# An antibody Fv against a RusA family endodeoxyribonuclease

Exposed aromatic rings and bare strands offer a binder plenty of greasy surface, but covering them means also accommodating nearby charges and backbone polar groups. That is the problem posed by this site on a RusA family crossover junction endodeoxyribonuclease from Allobaculum, where a sheet adjoins a loop bearing two tryptophans. All structures and binding effects here are computed, and none is an experimental finding.

Target: MSEKTVIWIPGEPARVTHQSGTRHLRTGRSYKTKALKDWEATLKAALLPYRLEKPLEGPVSLTVTFGYQAKKKSNLWKWKTTRPDTDNMIKTVKDVMTRMGFWKDDAQIVVERCSKFWSKDPGIGIVVEPLEEDNGELIDDEEVER

Starting Fv: VH: QVQLVQSGAEVKKPGASVKVSCKASGYNITDFSMSWVRQAPGQGLEWMGVIDPDGSTDYAQKLQGRVTMTTDTSTSTAYMELRSLRSDDTAVYYCARGIFFMLEVWGQGTTVTVSS VL: DIQMTQSPSSLSASVGDRVTITCRASEDIGIALSWYQQKPGKAPKLLIYAISLLDTGVPSRFSGSGSGTDFTLTISSLQPEDFATYYCQQGYDLTTFGQGTKLEIK

Predicted structure:
């Protein structure tokens, strides 16, 4: 059984997302805003101690949990049902981790879970678990792709 | 890989103290909280307390005044000391790493026997 | 002090059975509820967190449900390796465990 890696990034998760922090020009080019660049740099710095010597090969399960600082006691440890959206938040985390070499290609992420809730300890919990590959000999990549 | 490896079994007399160690590997011990949980023979789990990354502690009310939890960052080791031992302190003592509200990695346990 | 009350204290079931274990908190604990499995002589293992989210590697026959104060762990088709004691745990204010439910396989 492959060992899972548990990562904790303390501090309020940024509200900027790839969607909100990317600007599109009429030429078809795009660029990242300063807010998105700063958030990605923050993530990279926090992830650096967890950097792997070699990228994970094979299928990966990724779980990312966002804890936002509860402002009211009545919200503490309840689901956060306001923006930002989980799919937008996890995309930035995946982009940064891919660039840092946690895996060769984020297509390797075959199971993805994301949740967000109000916390007294704001931060991002990340679980990376290598999965065992299917030992079946009936799978043929050439038959699947054209 | 993340592991919590605890010190070996202890036999103590009533009135003595015990200090159980929990060595963390595969992560920075100051990034996560550490809880201690004990289990008397044939009984359920009893939470004893927690030490947070900033060094602050919270202890279960029934153990307040008898327990001290510390960390040594230079050795990546957490400690739980229980003083003025009684026979009903006989238990397996676990360390467990916490994130948010859950305890996701546990040590193997340390048996402490308190007998005359 | 938030108290956690599990029911039943023990139960016997056959392989293939659907098993349900309940847990009640003395006050609203939001989603700060976890379930643990403990086999004899071993440390507890996290099974479910945030009421219904399975820890990685946990078989899909395990599920959790509930809200606020009333929570349920379900094993949809009991397997021999599921013989264990199960604990609920609140993490809303400090930590409290339920008293445990011992599951015996007939």
């Amino acid at each position: 059984m492959s060992e899972k890696t548990v990562i904790w990034i303390p501090g309020e998760p940024a509200r900027v997302t790839h969607q909100s922090g990317t600007r599109h020009l009429r030429t078809g080019r795009s660029y990242k805003t300063k807010a998105l660049k700063d958030w990605e740099a923050t993530l990279k710095a926090a992830l650096l101690p967890y950097r792997l010597e070699k990228p994970l090969e094979g299928p990966v399960s990724l779980t990312v949990t966002f804890g936002y600082q509860a402002k009211k006691k009545s919200n503490l440890w309840k689901w956060k049902t306001t923006r930002p959206d989980t799919d937008n938040m996890i995309k930035t985390v995946k982009d940064v981790m891919t660039r840092m070499g946690f895996w060769k290609d984020d297509a390797q992420i075959v199971v993805e879970r994301c949740s967000k809730f109000w916390s007294k300890d704001p931060g991002i919990g990340i679980v990376v678990e290598p999965l065992e590959e299917d030992n079946g000999e009936l799978i043929d990549d050439e038959e699947v792709e054209r | 890989q993340v592991q919590l490896v605890q010190s070996g079994a202890e036999v103590k007399k009533p009135g003595a103290s015990v200090k159980v160690s929990c060595k963390a590997s595969g992560y920075n011990i100051t990034d996560f909280s550490m809880s201690w949980v004990r289990q008397a023979p044939g009984q359920g789990l009893e939470w004893m307390g927690v030490i947070d990354p900033d060094g602050s502690t919270d202890y279960a009310q029934k153990l307040q005044g008898r327990v001290t939890m510390t960390t040594d960052t230079s050795t990546s080791t957490a400690y739980m000391e229980l003083r003025s031992l009684r026979s009903d302190d006989t238990a397996v003592y676990y360390c467990a790493r916490g994130i948010f509200f859950m305890l996701e990695v546990w040590g193997q346990g340390t048996t402490v026997t308190v007998s005359s | 002090d938030i108290q956690m009350t599990q029911s039943p204290s023990s139960l016997s079931a056959s392989v293939g059975d659907r098993v349900t274990i309940t847990c009640r908190a003395s006050e609203d604990i939001g989603i700060a509820l976890s379930w643990y499995q403990q086999k004899p002589g071993k440390a507890p293992k996290l099974l479910i967190y945030a009421i219904s989210l399975l820890d990685t590697g946990v078989p899909s026959r395990f599920s959790g449900s509930g809200s606020g104060t009333d929570f349920t762990l379900t094993i949809s088709s009991l397997q021999p390796e599921d013989f264990a004691t199960y604990y609920c745990q609140q993490g809303y204010d400090l930590t409290t465990f339920g008293q445990g439910t011992k599951l015996e396989i007939k």

Binder residues are marked HC (heavy chain) or LC (light chain) and numbered sequentially along each chain; unmarked residues are the target's. Initially, HC F100 in CDR-H3 lies across the sheet, while LC I31 in CDR-L1 meets the W77 loop. Each round is compared with the parent sequence, the best design so far.

## The tryptophan loop and adjoining sheet

In round 1, HC D54S + LC G30N is predicted to boost binding and becomes the parent sequence. LC G30 only grazes W77 and K78, whereas asparagine packs against both and hydrogen-bonds to the L76 backbone. This plausibly offsets the loss of the salt bridge between LC D28 and K78. HC 54 makes no steady contact in either form.

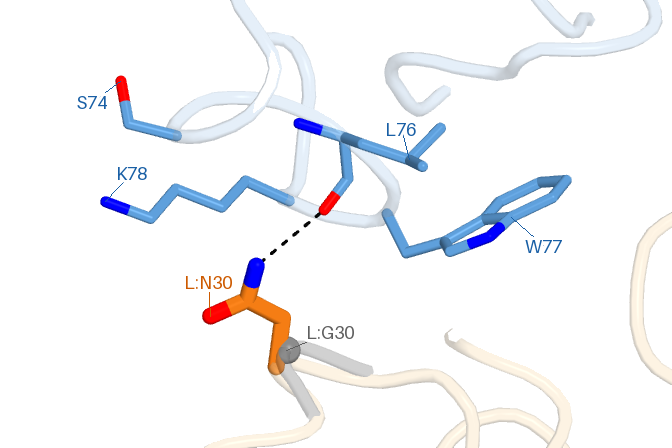
LC G30N beside target L76, W77 and K78, with the old side chain gray, the new one orange and the target's residues blue. Dashes in these pictures mark polar contacts in a single prediction; only those that persist from model to model count as bonds in the text.

Round 2, HC D31G + LC A32F, underperforms badly in silico and yields no reliable pose. In the parent sequence, HC D31 forms a backbone hydrogen bond with W8 and LC A32 rests against W77. Phenylalanine may not fit there, though glycine could also loosen CDR-H1.

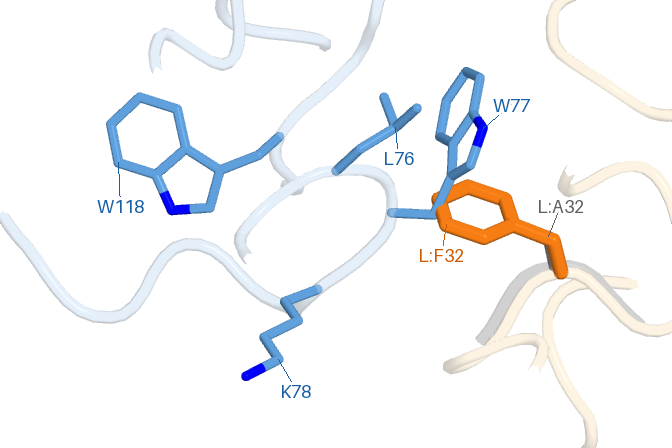
LC A32F laid onto the earlier pose, near target L76, W77, K78 and W118.

With HC F100H + LC L53Y in round 3, predicted affinity falls sharply, and the binder cannot be placed with confidence. LC L53 only brushes W79 and S115, but HC F100 spans W8, T65, G67, W77, F117 and S119. A smaller, polar imidazole probably suits that surface poorly.

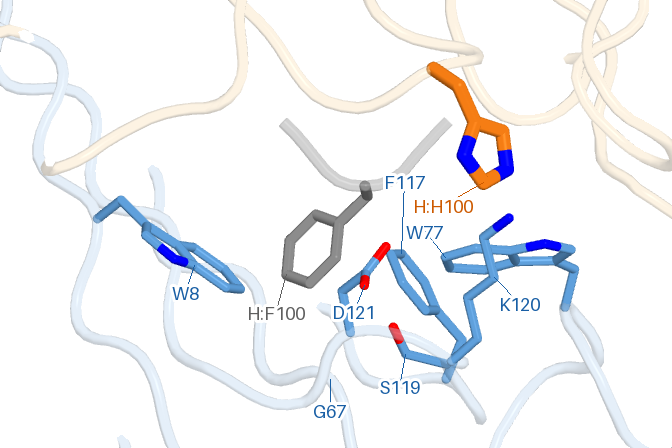
HC F100H laid onto the earlier pose, near target W8, G67, W77 and F117.

LC I31F + LC T56H, in round 4, is a far poorer predicted binder, again without a dependable pose. LC I31 pairs backbones with W77 and nestles against W77, W79 and F117, while LC T56 hydrogen-bonds to E129. Either larger ring could disrupt these contacts.

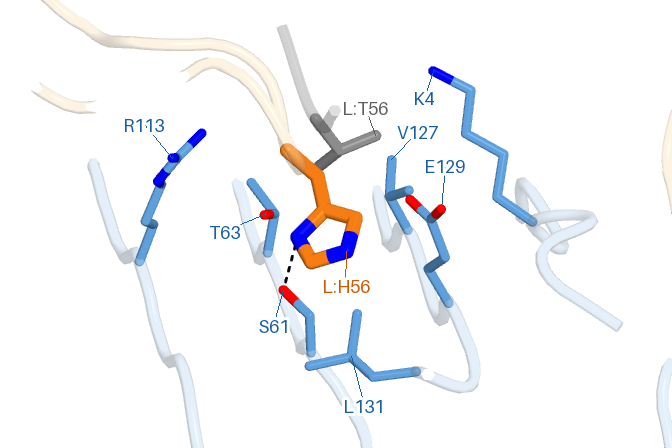
LC T56H near target K4, V127 and E129.

## The rim and the heavy-chain loops

Round 5, HC D31L + LC N30G + LC L53E, leaves predicted affinity about level, so the parent sequence stays. Glycine gives up the L76 hydrogen bond, but LC D28 regains K78 and LC E53 forms a salt bridge with R113. HC 31 exchanges its W8 bond for packing on Y50. Gains and losses appear to cancel.

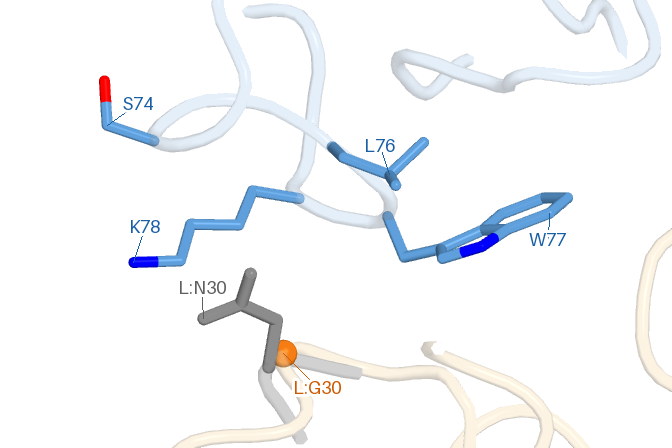
LC N30G beside target L76, W77 and K78.

HC F32I + HC F101Y performs much like the parent sequence in silico in round 6 and is not kept. Isoleucine still packs against W8, suggesting that HC 32 need not be aromatic. Tyrosine retains W77 but loses F117, while HC Y27 gains contact with Y50.

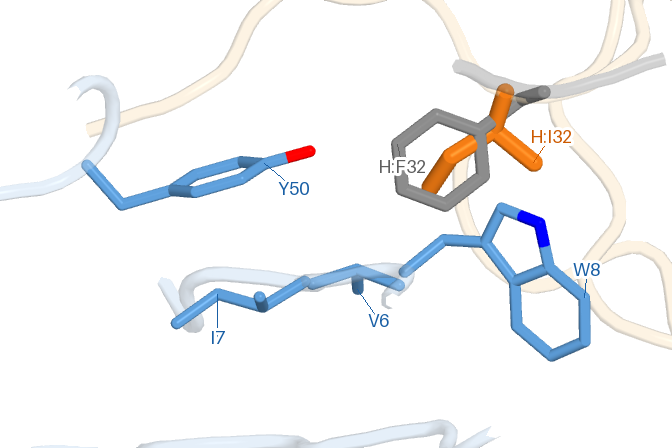
HC F32I near target V6, W8 and Y50.

Round 7's HC G26L + HC G98L is superior by the score and is carried forward. Direct contacts explain little: HC L26 grazes P49, and HC L98 has no steady partner. Replacing glycines may stiffen the loops, which would fit the new hydrogen bonds from HC R97 to the V6 backbone and from HC Q1 to E3. HC F100 also reaches G123.

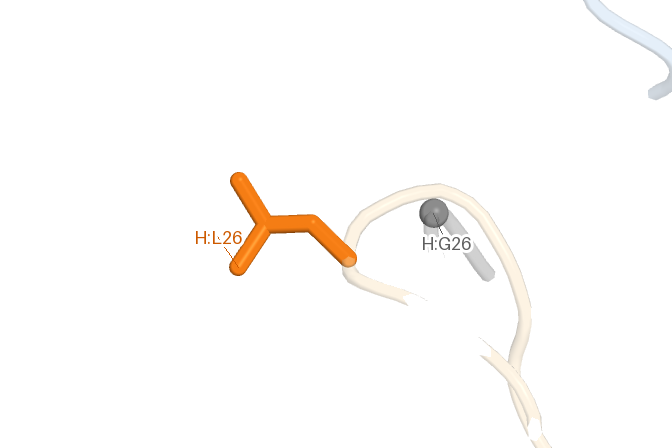
HC G26L, with no target residue close enough to draw.

In round 8, HC F100Y + LC I31L is predicted to diminish binding. Tyrosine adds hydrogen bonds to the backbones of T65, G67 and G123, yet these may not repay the cost of stripping water from its hydroxyl. Leucine preserves the W77 backbone bond but trades F117 for K78.

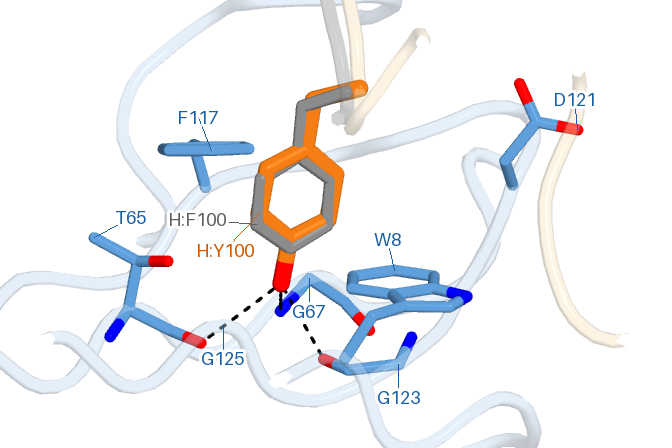
HC F100Y among target W8, T65, G67, F117 and G123.

Predicted affinity rises in round 9 with HC L26G + HC P53A + HC E104Y, the new parent sequence. HC 104 gives up a salt bridge with K4 and extends its packing from V6 to V127, while LC T56 gains hydrogen bonds to K4. A ring seems well suited to these valines, although the mutation is not isolated. Neither HC A53 nor HC G26 makes steady contact, and the reversion suggests HC L26 is dispensable.

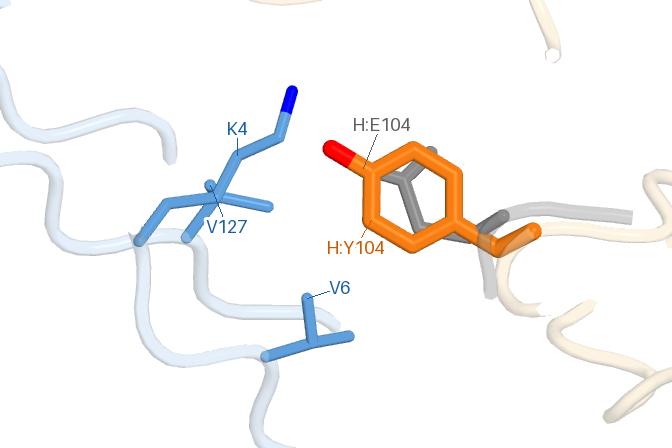
HC E104Y beside target K4, V6 and V127.

## The aromatic cluster and K4

Round 10, HC D31P + HC I99A + LC I31V, is a poorer predicted binder. Proline loses P10, alanine no longer reaches W8, and valine keeps the W77 backbone bond but packs only against W79. Thinner coverage of the aromatic rings is a likely cause.

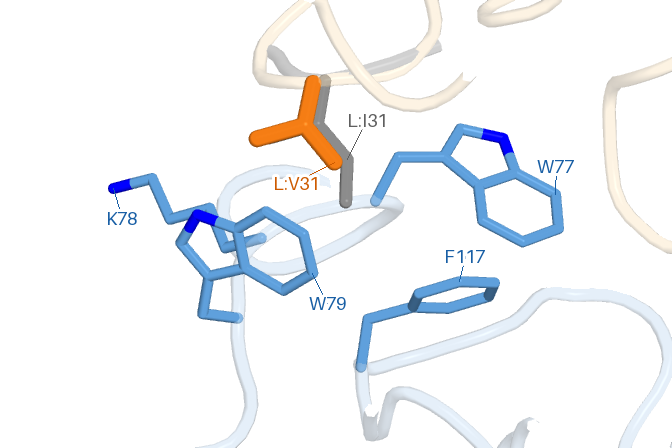
LC I31V beside target W77, W79 and F117.

Predicted binding hardly moves in round 11 with HC D31E + LC I31L + LC Y92F, which is set aside. HC 31 swaps P10 packing for a backbone bond with W8, and leucine again trades F117 for K78. Phenylalanine loses the hydrogen bond to the K73 backbone but packs against K73, L76 and W77. The tolerance of leucine here points toward HC F100Y as the liability in round 8.

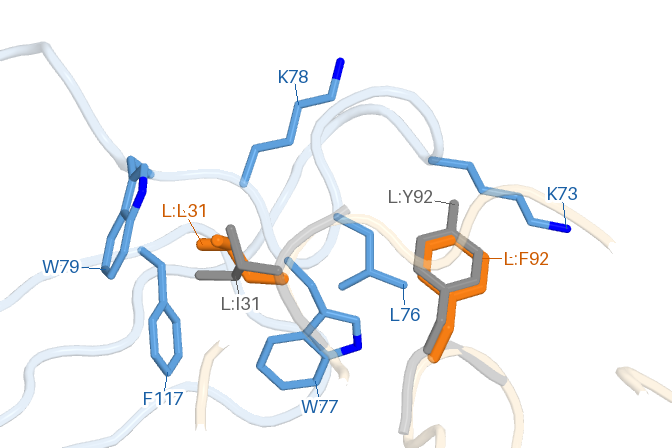
LC I31L + LC Y92F around target K73, L76, W77 and W79.

HC F100Y + LC T56Y is greatly inferior by the score in round 12. HC Y100 makes the same backbone hydrogen bonds as in round 8. LC Y56 packs against S61, E129 and L131 but abandons threonine's hydrogen bonds to K4 and E129, which may explain the steeper drop.

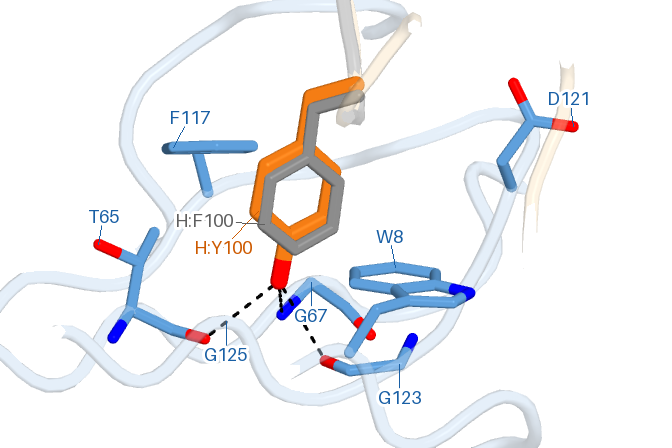
HC F100Y against target T65, G67, F117 and G123.

In round 13, HC I99L + HC F101L + LC D55N is predicted to diminish binding severely. HC 99 still meets W8, but HC 101 loses F117, and neutralizing LC 55 removes its salt bridge with K4. Round 6 tolerates losing that F117 contact, so the missing ring or charge may matter more.

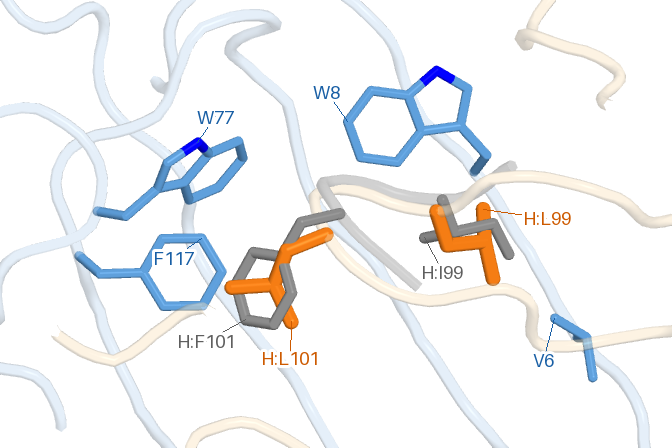
HC I99L + HC F101L near target W8, W77 and F117.

Predicted affinity also falls steeply for round 14's HC F101S + LC L53P. Serine touches W77 but not F117, and cannot bury much of either. Proline largely relinquishes leucine's packing on W79 and may distort CDR-L2.

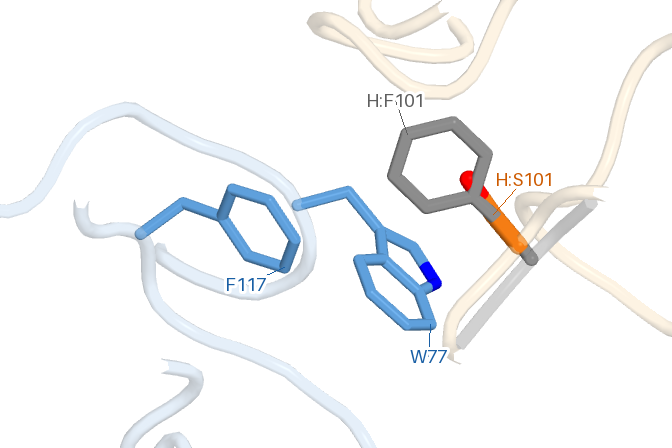
HC F101S beside target W77 and F117.

## The flanks and center of the site

Round 15, HC Y104H + LC Y92I, underperforms in silico. Histidine keeps V6 but loses V127; isoleucine keeps W77 but loses L76 and the K73 hydrogen bond. Since round 11 tolerates losing that bond, reduced packing is the likelier explanation.

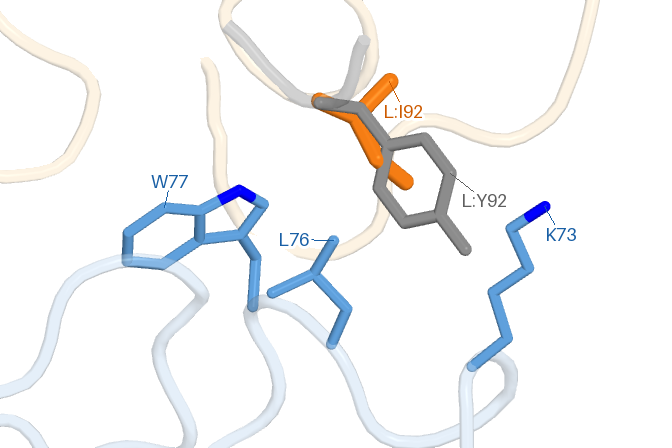
LC Y92I near target K73, L76 and W77.

HC I29L + HC R97K makes little difference to predicted binding in round 16, and the parent sequence stands. Leucine loses the packing on Y50, and lysine drops arginine's hydrogen bond to it, merely brushing W8. Y50 therefore seems a minor contributor.

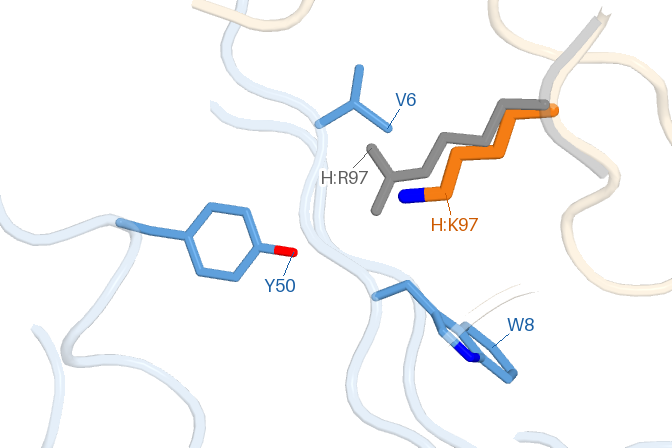
HC R97K near target V6, W8 and Y50.

Round 17's HC F100L + LC I31F is a much poorer predicted binder, with no trustworthy pose. Leucine replaces the flat ring spread over the sheet, while phenylalanine may crowd the space between W77, W79 and F117. Either could be responsible.

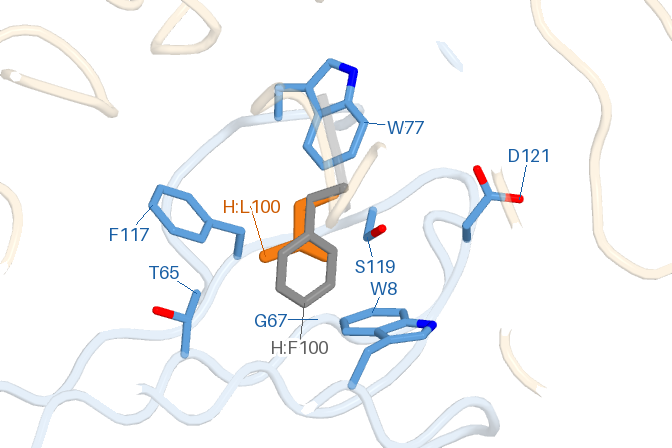
HC F100L near target W8, G67, W77 and F117.

## What the target wants

The best design comes from round 9 and is a far better predicted binder than the start. It carries HC P53A + HC D54S + HC G98L + HC E104Y + LC G30N.

Final Fv: VH: QVQLVQSGAEVKKPGASVKVSCKASGYNITDFSMSWVRQAPGQGLEWMGVIDASGSTDYAQKLQGRVTMTTDTSTSTAYMELRSLRSDDTAVYYCARLIFFMLYVWGQGTTVTVSS VL: DIQMTQSPSSLSASVGDRVTITCRASEDINIALSWYQQKPGKAPKLLIYAISLLDTGVPSRFSGSGSGTDFTLTISSLQPEDFATYYCQQGYDLTTFGQGTKLEIK

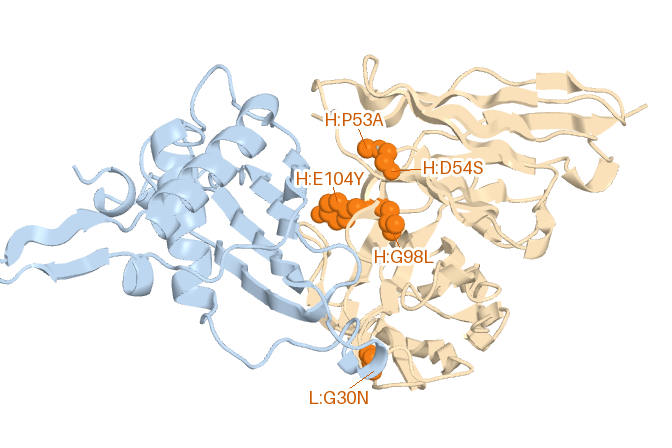
The final complex, with the target pale blue, the binder pale orange and side chains that differ from the start as orange spheres.

The predictions favor broad nonpolar coverage of W8, W77, W79 and F117, though every mutation was tested alongside others. They prefer phenylalanine at HC 100, an aromatic at HC 101, isoleucine at HC 99, and isoleucine or leucine at LC 31, whose backbone pairs with W77. On the flanks, they favor tyrosine at HC 104 over V6 and V127, and an aromatic at LC 92 against L76 and W77.

The favored polar contacts are LC D55 with K4 and LC T56 with K4 and E129. LC N30 suits the L76 backbone but appears replaceable, as do the contacts with Y50. The predictions argue against bulky rings at LC 31, LC 32 or LC 56, smaller side chains over the aromatic cluster, and a polar group at HC 100, even one that adds hydrogen bonds.